The target is the bacterial protein ApaG.

Target sequence: MAADHEYSATTRSIMVAVRPFYVDDQSSPEDGQFVFAYRIRIENHGDETVQLRARHWRIIDGLGRLQEVRGAGVVGEQPVLAPGESFEYTSGAPLTTPSGIMGGSYQMESAGGETFEVQIPTFSLDSPHATHTIN

Starting nanobody binder, numbered sequentially along the chain: EVQLVESGGGLVQPGGSLTLSCAASGSIFHISFLAWYRQAPGKKRELVAGITILGTPRYADSVKGRFTISRDNAKNSVYLQMNSLRAEDTAVYYCAVMEPFEGEPSHWGQGTLVTVSS

Modelled complex:
Amino acid sequence: MAADHEYSATTRSIMVAVRPFYVDDQSSPEDGQFVFAYRIRIENHGDETVQLRARHWRIIDGLGRLQEVRGAGVVGEQPVLAPGESFEYTSGAPLTTPSGIMGGSYQMESAGGETFEVQIPTFSLDSPHATHTIN
Amino acid sequence: EVQLVESGGGLVQPGGSLTLSCAASGSIFHISFLAWYRQAPGKKRELVAGITILGTPRYADSVKGRFTISRDNAKNSVYLQMNSLRAEDTAVYYCAVMEPFEGEPSHWGQGTLVTVSS
Repeated sequence: MAADHEYSATTRSIMVAVRPFYVDDQSSPEDGQFVFAYRIRIENHGDETVQLRARHWRIIDGLGRLQEVRGAGVVGEQPVLAPGESFEYTSGAPLTTPSGIMGGSYQMESAGGETFEVQIPTFSLDSPHATHTIN
Repeated sequence: EVQLVESGGGLVQPGGSLTLSCAASGSIFHISFLAWYRQAPGKKRELVAGITILGTPRYADSVKGRFTISRDNAKNSVYLQMNSLRAEDTAVYYCAVMEPFEGEPSHWGQGTLVTVSS
């Protein structure tokens, strides 16, 4: 049974936490459709305001196939995080395998104009239909 | 292929209410993030409200407290309840399906016009 788990990583005092979920009601295993969601919380524990500019995802499915996604912002936003502020969002991860792995980075910009990468913790996408599950 | 059909637009007085509906055909509706956008004359199309696959709503600041988004997966529909309407809410409203991984909208409805005028 896949467990509901929180993953985290911190880069330059920016904490990224991820909670993945299998979305049973949106999935159709008989049609090879396995839908996952991930809730992300980004917290600025530093002393400088930062802005999220872009994201980069690496997704590896249960057959080892790699998909990379790059784009501006997240969910149509480029959030600005003052010291102590946080931003939370949820997005979807449809796979054609019952399990997979995701990870990546955000590109941040500091108030002084420096850009840097903040790591997204690598996390697993697990469903009750994964072949390694003994049920 | 997904088709999205909006309905419920019309003429309403300031302070009034409307409910917009978006009905979907095709298999993608249940696995999609859904949003309402609007476009006023001479302006860029802007996000009004979105709802995640977990049912969590998001709203533009200009509509918070006045608009409510919901989805009904059994009816393949998404709704936008608009209350306390103002002249600046006048626009064509579009239902949209968003790509996964925080992608851009990939499918759009034809739009439904909302006019707020006395």

All structures and binding effects described here are computed predictions, not laboratory measurements.

## Position 33

How does the phenylalanine 33 to threonine mutant compare with the starting binder in affinity?

It is predicted to outperform it and becomes the parent sequence. In CDR1, Phe33 only grazes target Thr90, and Thr33 makes no lasting contact. Binder Phe29 and His30 now meet target Pro94, and binder Ile53 reaches target Val23, though binder Glu102 loses its salt bridge to target Arg55. Removing the ring may let nearby loops settle closer.

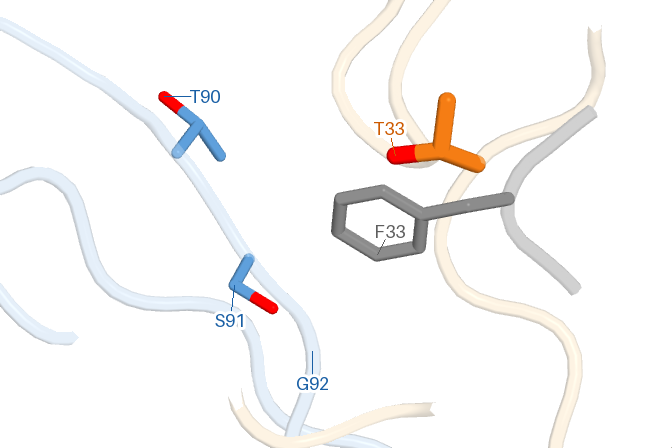
Phenylalanine 33 to threonine, with the old side chain gray, the new one orange, and target Thr90, Ser91 and Gly92 blue. Dashes in these pictures mark polar contacts in a single prediction; the text follows the consensus of the predictions, so the two can differ.

## Positions 32 and 101

What is expected of serine 32 to leucine with phenylalanine 101 to methionine?

Predicted binding is severely impaired. In the parent sequence, Ser32 touches target Gly92, while Phe101 in CDR3 lies against target Ile59, Val69, Ala93, Pro94 and Met102. The mutant cannot be placed reliably. Crowding at 32 or a poorer fit at 101 could be responsible.

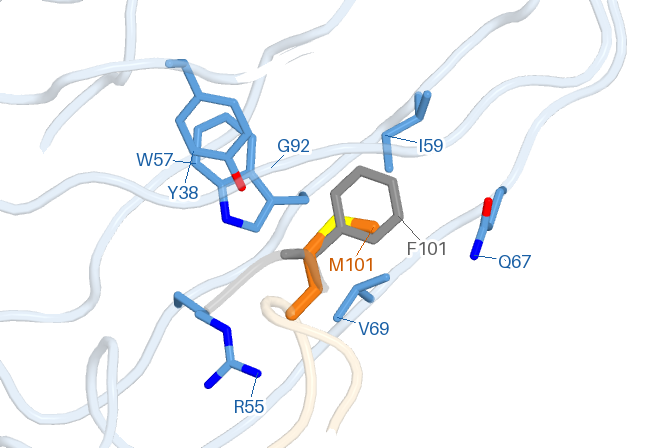
Phenylalanine 101 to methionine, near target Tyr38, Trp57, Ile59 and Val69.

## Position 102

Should glutamate 102 to tyrosine weaken binding?

Yes, predicted binding is far worse. Glu102 hydrogen bonds to target Tyr38, Trp57 and Tyr89, with further backbone bonds involving target Arg55, Val75 and Ser91. No dependable bound arrangement emerges with tyrosine, whose bulky ring probably cannot replace a carboxylate in this network.

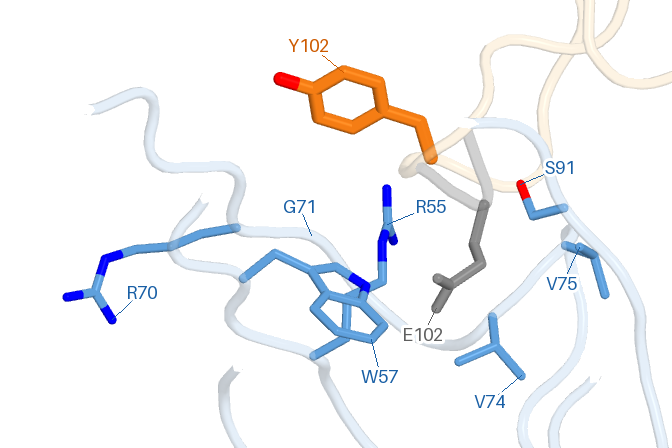
Glutamate 102 to tyrosine, overlaid on the parent's pose beside target Arg55, Trp57 and Ser91.

## Position 30

Would histidine 30 to tyrosine mature affinity?

No, predicted affinity stays about flat, and the parent sequence stands. Either ring rests on target Pro94, and losing a backbone hydrogen bond between binder Asn73 and target Gln26 has little apparent cost.

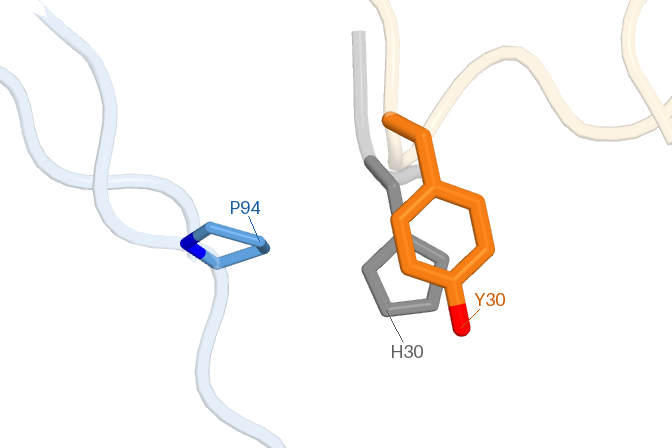
Histidine 30 to tyrosine, beside target Pro94.

## Positions 30 and 52

Imagine changing histidine 30 to methionine and threonine 52 to serine. How would affinity compare?

Modelled affinity is roughly unchanged, and neither mutation is kept. Met30 lets go of target Pro94, while Ser52 in CDR2 still touches target Thr90. Neither the histidine's contact nor the threonine's methyl group seems essential.

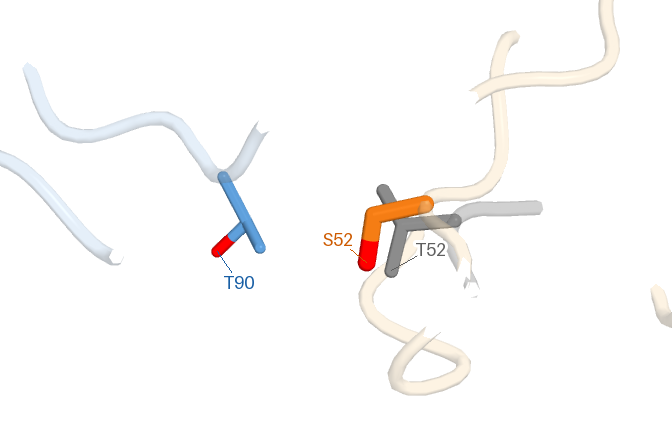
Threonine 52 to serine, beside target Thr90.

## Position 100

What happens to binding when the binder carries proline 100 to isoleucine?

It is predicted to deteriorate sharply. Pro100 sits against target Pro94, whereas the mutant finds no convincing placement. Proline restricts the backbone, so it may hold the neighbouring CDR3 residues in position.

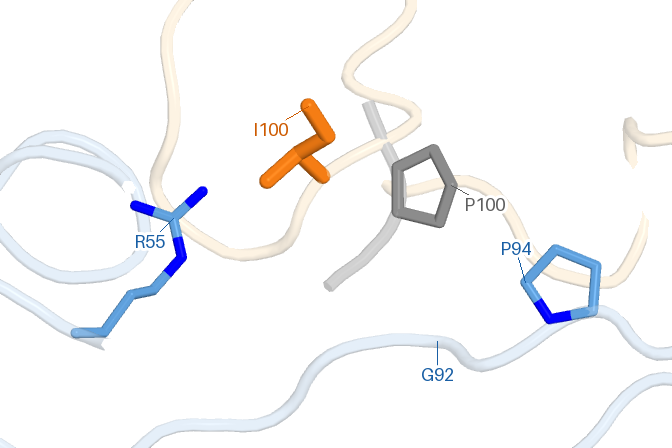
Proline 100 to isoleucine, overlaid on the parent's pose near target Arg55, Gly92 and Pro94.

## Position 29

How does the phenylalanine 29 to aspartate mutant compare with the parent sequence?

Its predicted affinity falls far short. Phe29 lies against target Gln33, Val35 and Pro94, and with aspartate the binder's placement becomes uncertain. A short, charged side chain probably suits this largely nonpolar patch poorly.

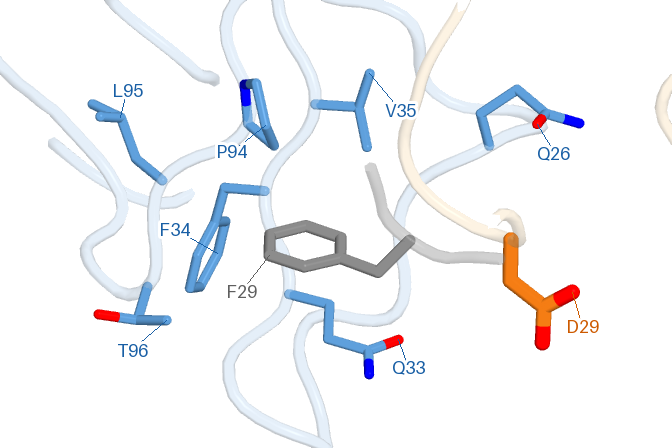
Phenylalanine 29 to aspartate, overlaid on the parent's pose near target Gln33, Val35 and Pro94.

## Positions 30 and 52 again

What is the expected outcome of histidine 30 to threonine with threonine 52 to aspartate?

Predicted binding improves, and both mutations enter the parent sequence. Thr30 gives up target Pro94, while Asp52 stays against target Thr90 and adds a hydrogen bond to it. Binder Ile53 also gains contact with target Ala37. A carboxylate is a good partner for threonine's hydroxyl, which may help, but neither mutation is tested alone.

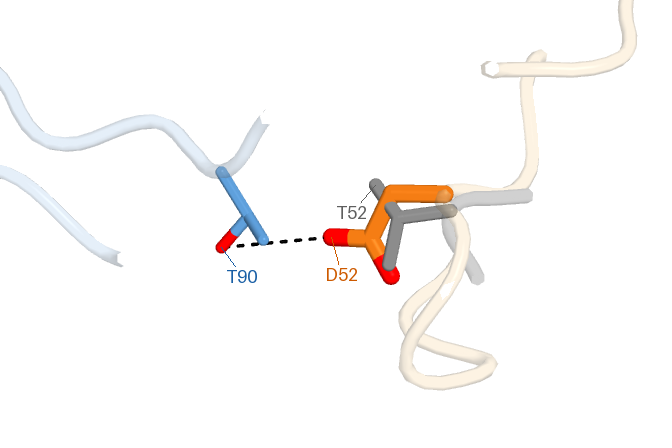
Threonine 52 to aspartate, beside target Thr90.

## Position 98

Should the methionine 98 to valine mutant bind worse than the parent sequence?

No, it is predicted to bind better and is carried forward. Both side chains touch target Val75, but the shorter, branched valine may reseat the binder. Binder Thr30 gains a hydrogen bond to target Gln26, binder Tyr37 bonds to the backbone of target Gly76, and binder Leu47 meets target Glu77. These gains apparently outweigh contacts lost by binder Ile53 and Thr56.

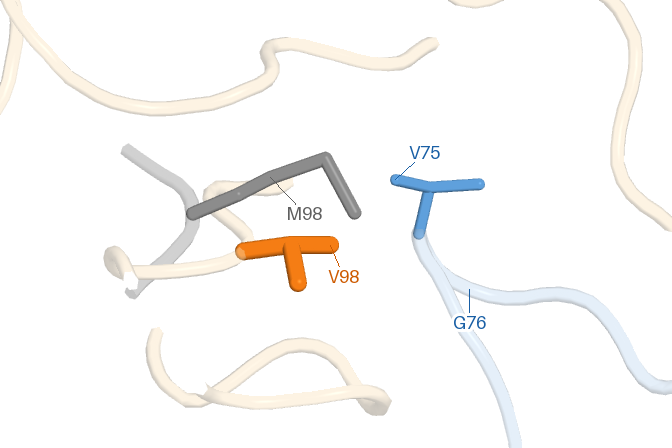
Methionine 98 to valine, beside target Val75 and Gly76.

## Positions 53 and 101

Would isoleucine 53 to methionine with phenylalanine 101 to asparagine count as affinity maturing?

No, computed affinity stays about level, and the pair is set aside. Met53 trades target Gly92 for Val23 and Ala37. Asn101 loses the ring's hydrophobic contacts but gains a hydrogen bond to target Tyr38 and backbone bonds with target Ser91 and Gly92. Gains at either position may offset the missing ring.

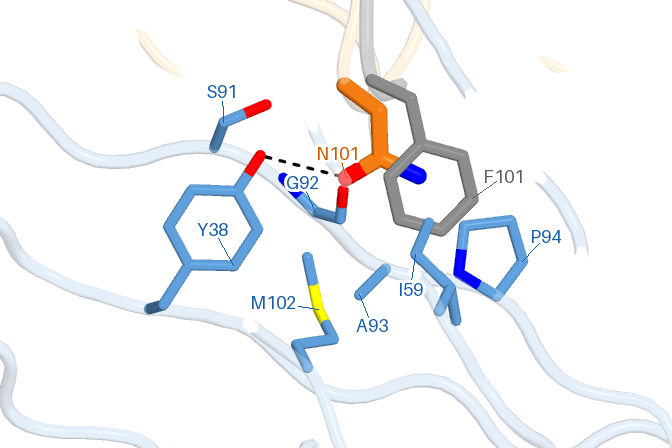
Phenylalanine 101 to asparagine, near target Tyr38, Ile59, Ser91 and Gly92.

## Positions 99 and 101

Suppose a mutant differs only by glutamate 99 to proline and phenylalanine 101 to glycine. How would its affinity compare?

Its predicted affinity is much lower. Neither residue at 99 engages the target steadily. Gly101 keeps a backbone bond with target Arg55 and adds one with Ser91, but leaves the hydrophobic patch uncovered. That loss, altered loop flexibility from either mutation, or both could explain the drop.

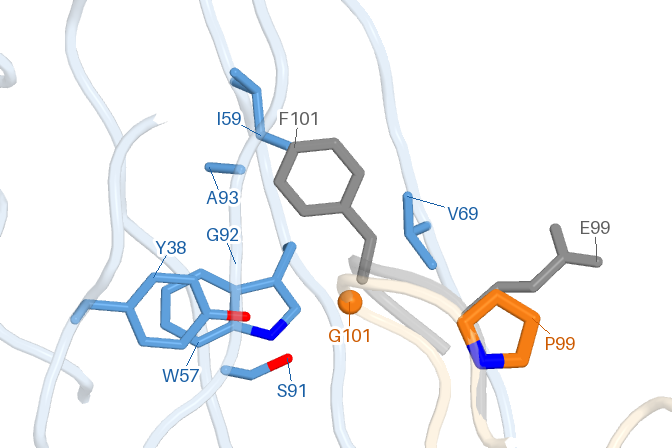
Glutamate 99 to proline and phenylalanine 101 to glycine, with target Tyr38, Ile59 and Val69.

## Position 58

What does arginine 58 to tryptophan do to binding?

Modelled binding deteriorates. Arg58 forms a salt bridge with target Glu77 and leans on target Phe87. Trp58 instead touches target Val75 and offers Glu77 a hydrogen bond, probably a poor substitute for the charge pair. Binder Leu54 also loses contact with target Ala37.

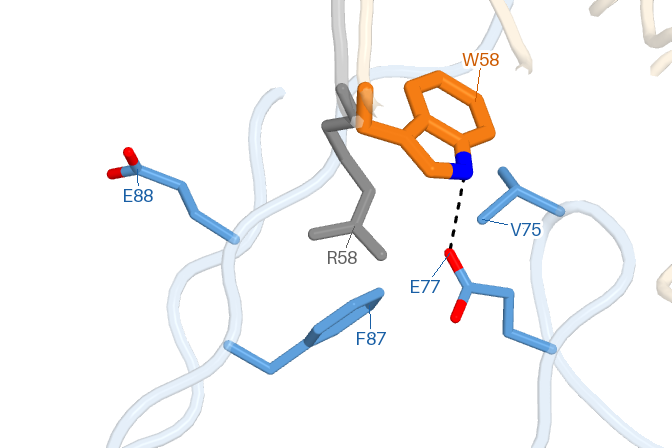
Arginine 58 to tryptophan, near target Val75, Glu77 and Phe87.

## Positions 56 and 98

How does threonine 56 to glutamine with valine 98 to isoleucine compare with the parent sequence?

This mutant outperforms it in predicted affinity and replaces it. Thr56 only brushes target Arg39, and Gln56 has no stable partner. Ile98 stays against target Val75, while binder Leu54 loses target Ala37. Isoleucine may fill the space better, but the contacts neither explain the gain nor single out one mutation.

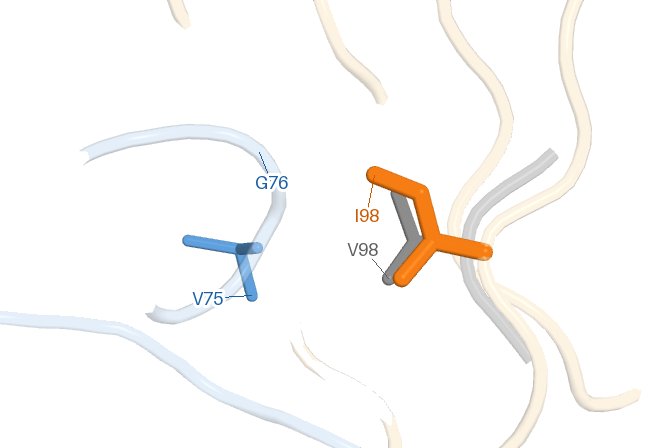
Valine 98 to isoleucine, beside target Val75 and Gly76.

## Position 54

What outcome is expected from leucine 54 to glutamine?

Predicted binding is comparable, and leucine stays. Leu54 touches target Phe21 and Thr90, whereas Gln54 keeps only Phe21. Glutamine's methylene groups may supply enough packing against that ring.

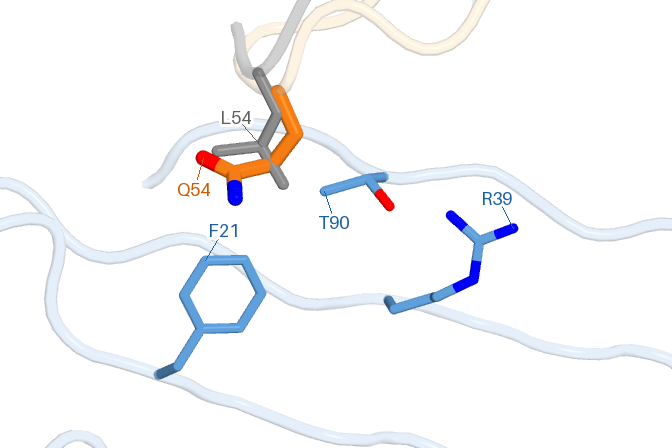
Leucine 54 to glutamine, near target Phe21, Arg39 and Thr90.

## Positions 53 and 101 again

Should isoleucine 53 to valine with phenylalanine 101 to aspartate weaken binding?

Yes, predicted binding is far worse. Either residue at 53 only skims the target. Asp101 makes the same hydrogen bonds as asparagine did, but of the ring's packing partners it retains only target Val69. Placing a charge in a nonpolar patch may be the difference, although the accompanying mutations at 53 also differ.

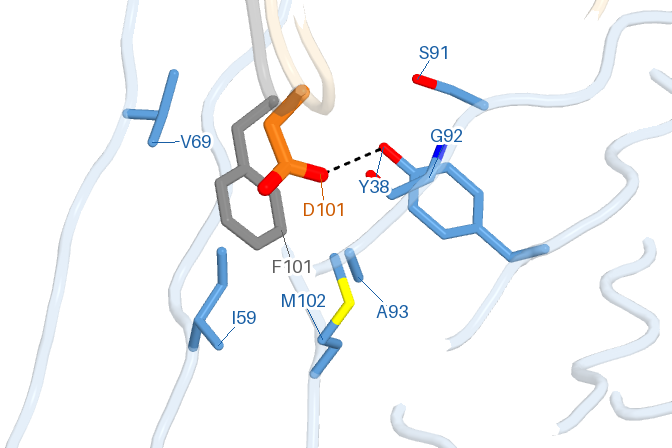
Phenylalanine 101 to aspartate, near target Tyr38, Ile59, Val69 and Met102.

## What ApaG wants from a binder

The best design carries Thr30, Thr33, Asp52, Gln56 and Ile98, and is predicted to bind far better than the start, with a confidently modelled interface.

Its sequence: EVQLVESGGGLVQPGGSLTLSCAASGSIFTISTLAWYRQAPGKKRELVAGIDILGQPRYADSVKGRFTISRDNAKNSVYLQMNSLRAEDTAVYYCAVIEPFEGEPSHWGQGTLVTVSS

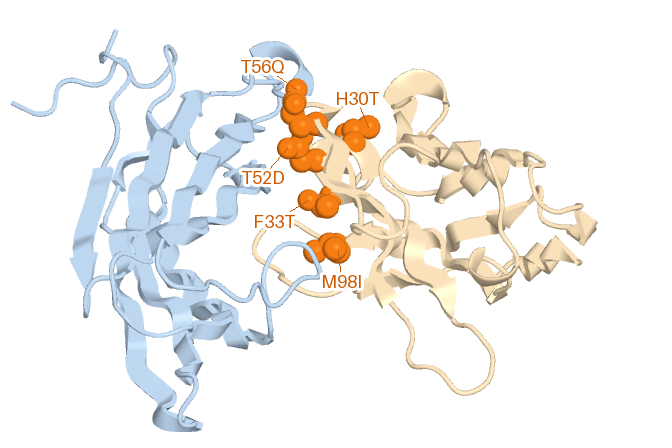
The final complex, with the target pale blue, the binder pale orange and side chains that differ from the start as orange spheres.

In CDR3, the predictions favor a branched hydrophobic residue at 98 against target Val75, Pro100 against target Pro94, and Phe101 on the patch around target Ile59, Val69 and Met102. They also favor Glu102, which pairs with target Arg55 in the final complex.

Elsewhere in the binder, they favor nonpolar Phe29, small Thr33 and positive Arg58 opposite target Glu77. Thr30 and Asp52, facing target Gln26 and Thr90, are supported as a pair. Binder positions 30 and 54 appear tolerant.

The predictions disfavor aspartate at 29, tryptophan at 58, isoleucine at 100 and tyrosine at 102. Replacing Phe101 looks risky, though it is never changed alone: only the mutant pairing Asn101 with Met53 holds level.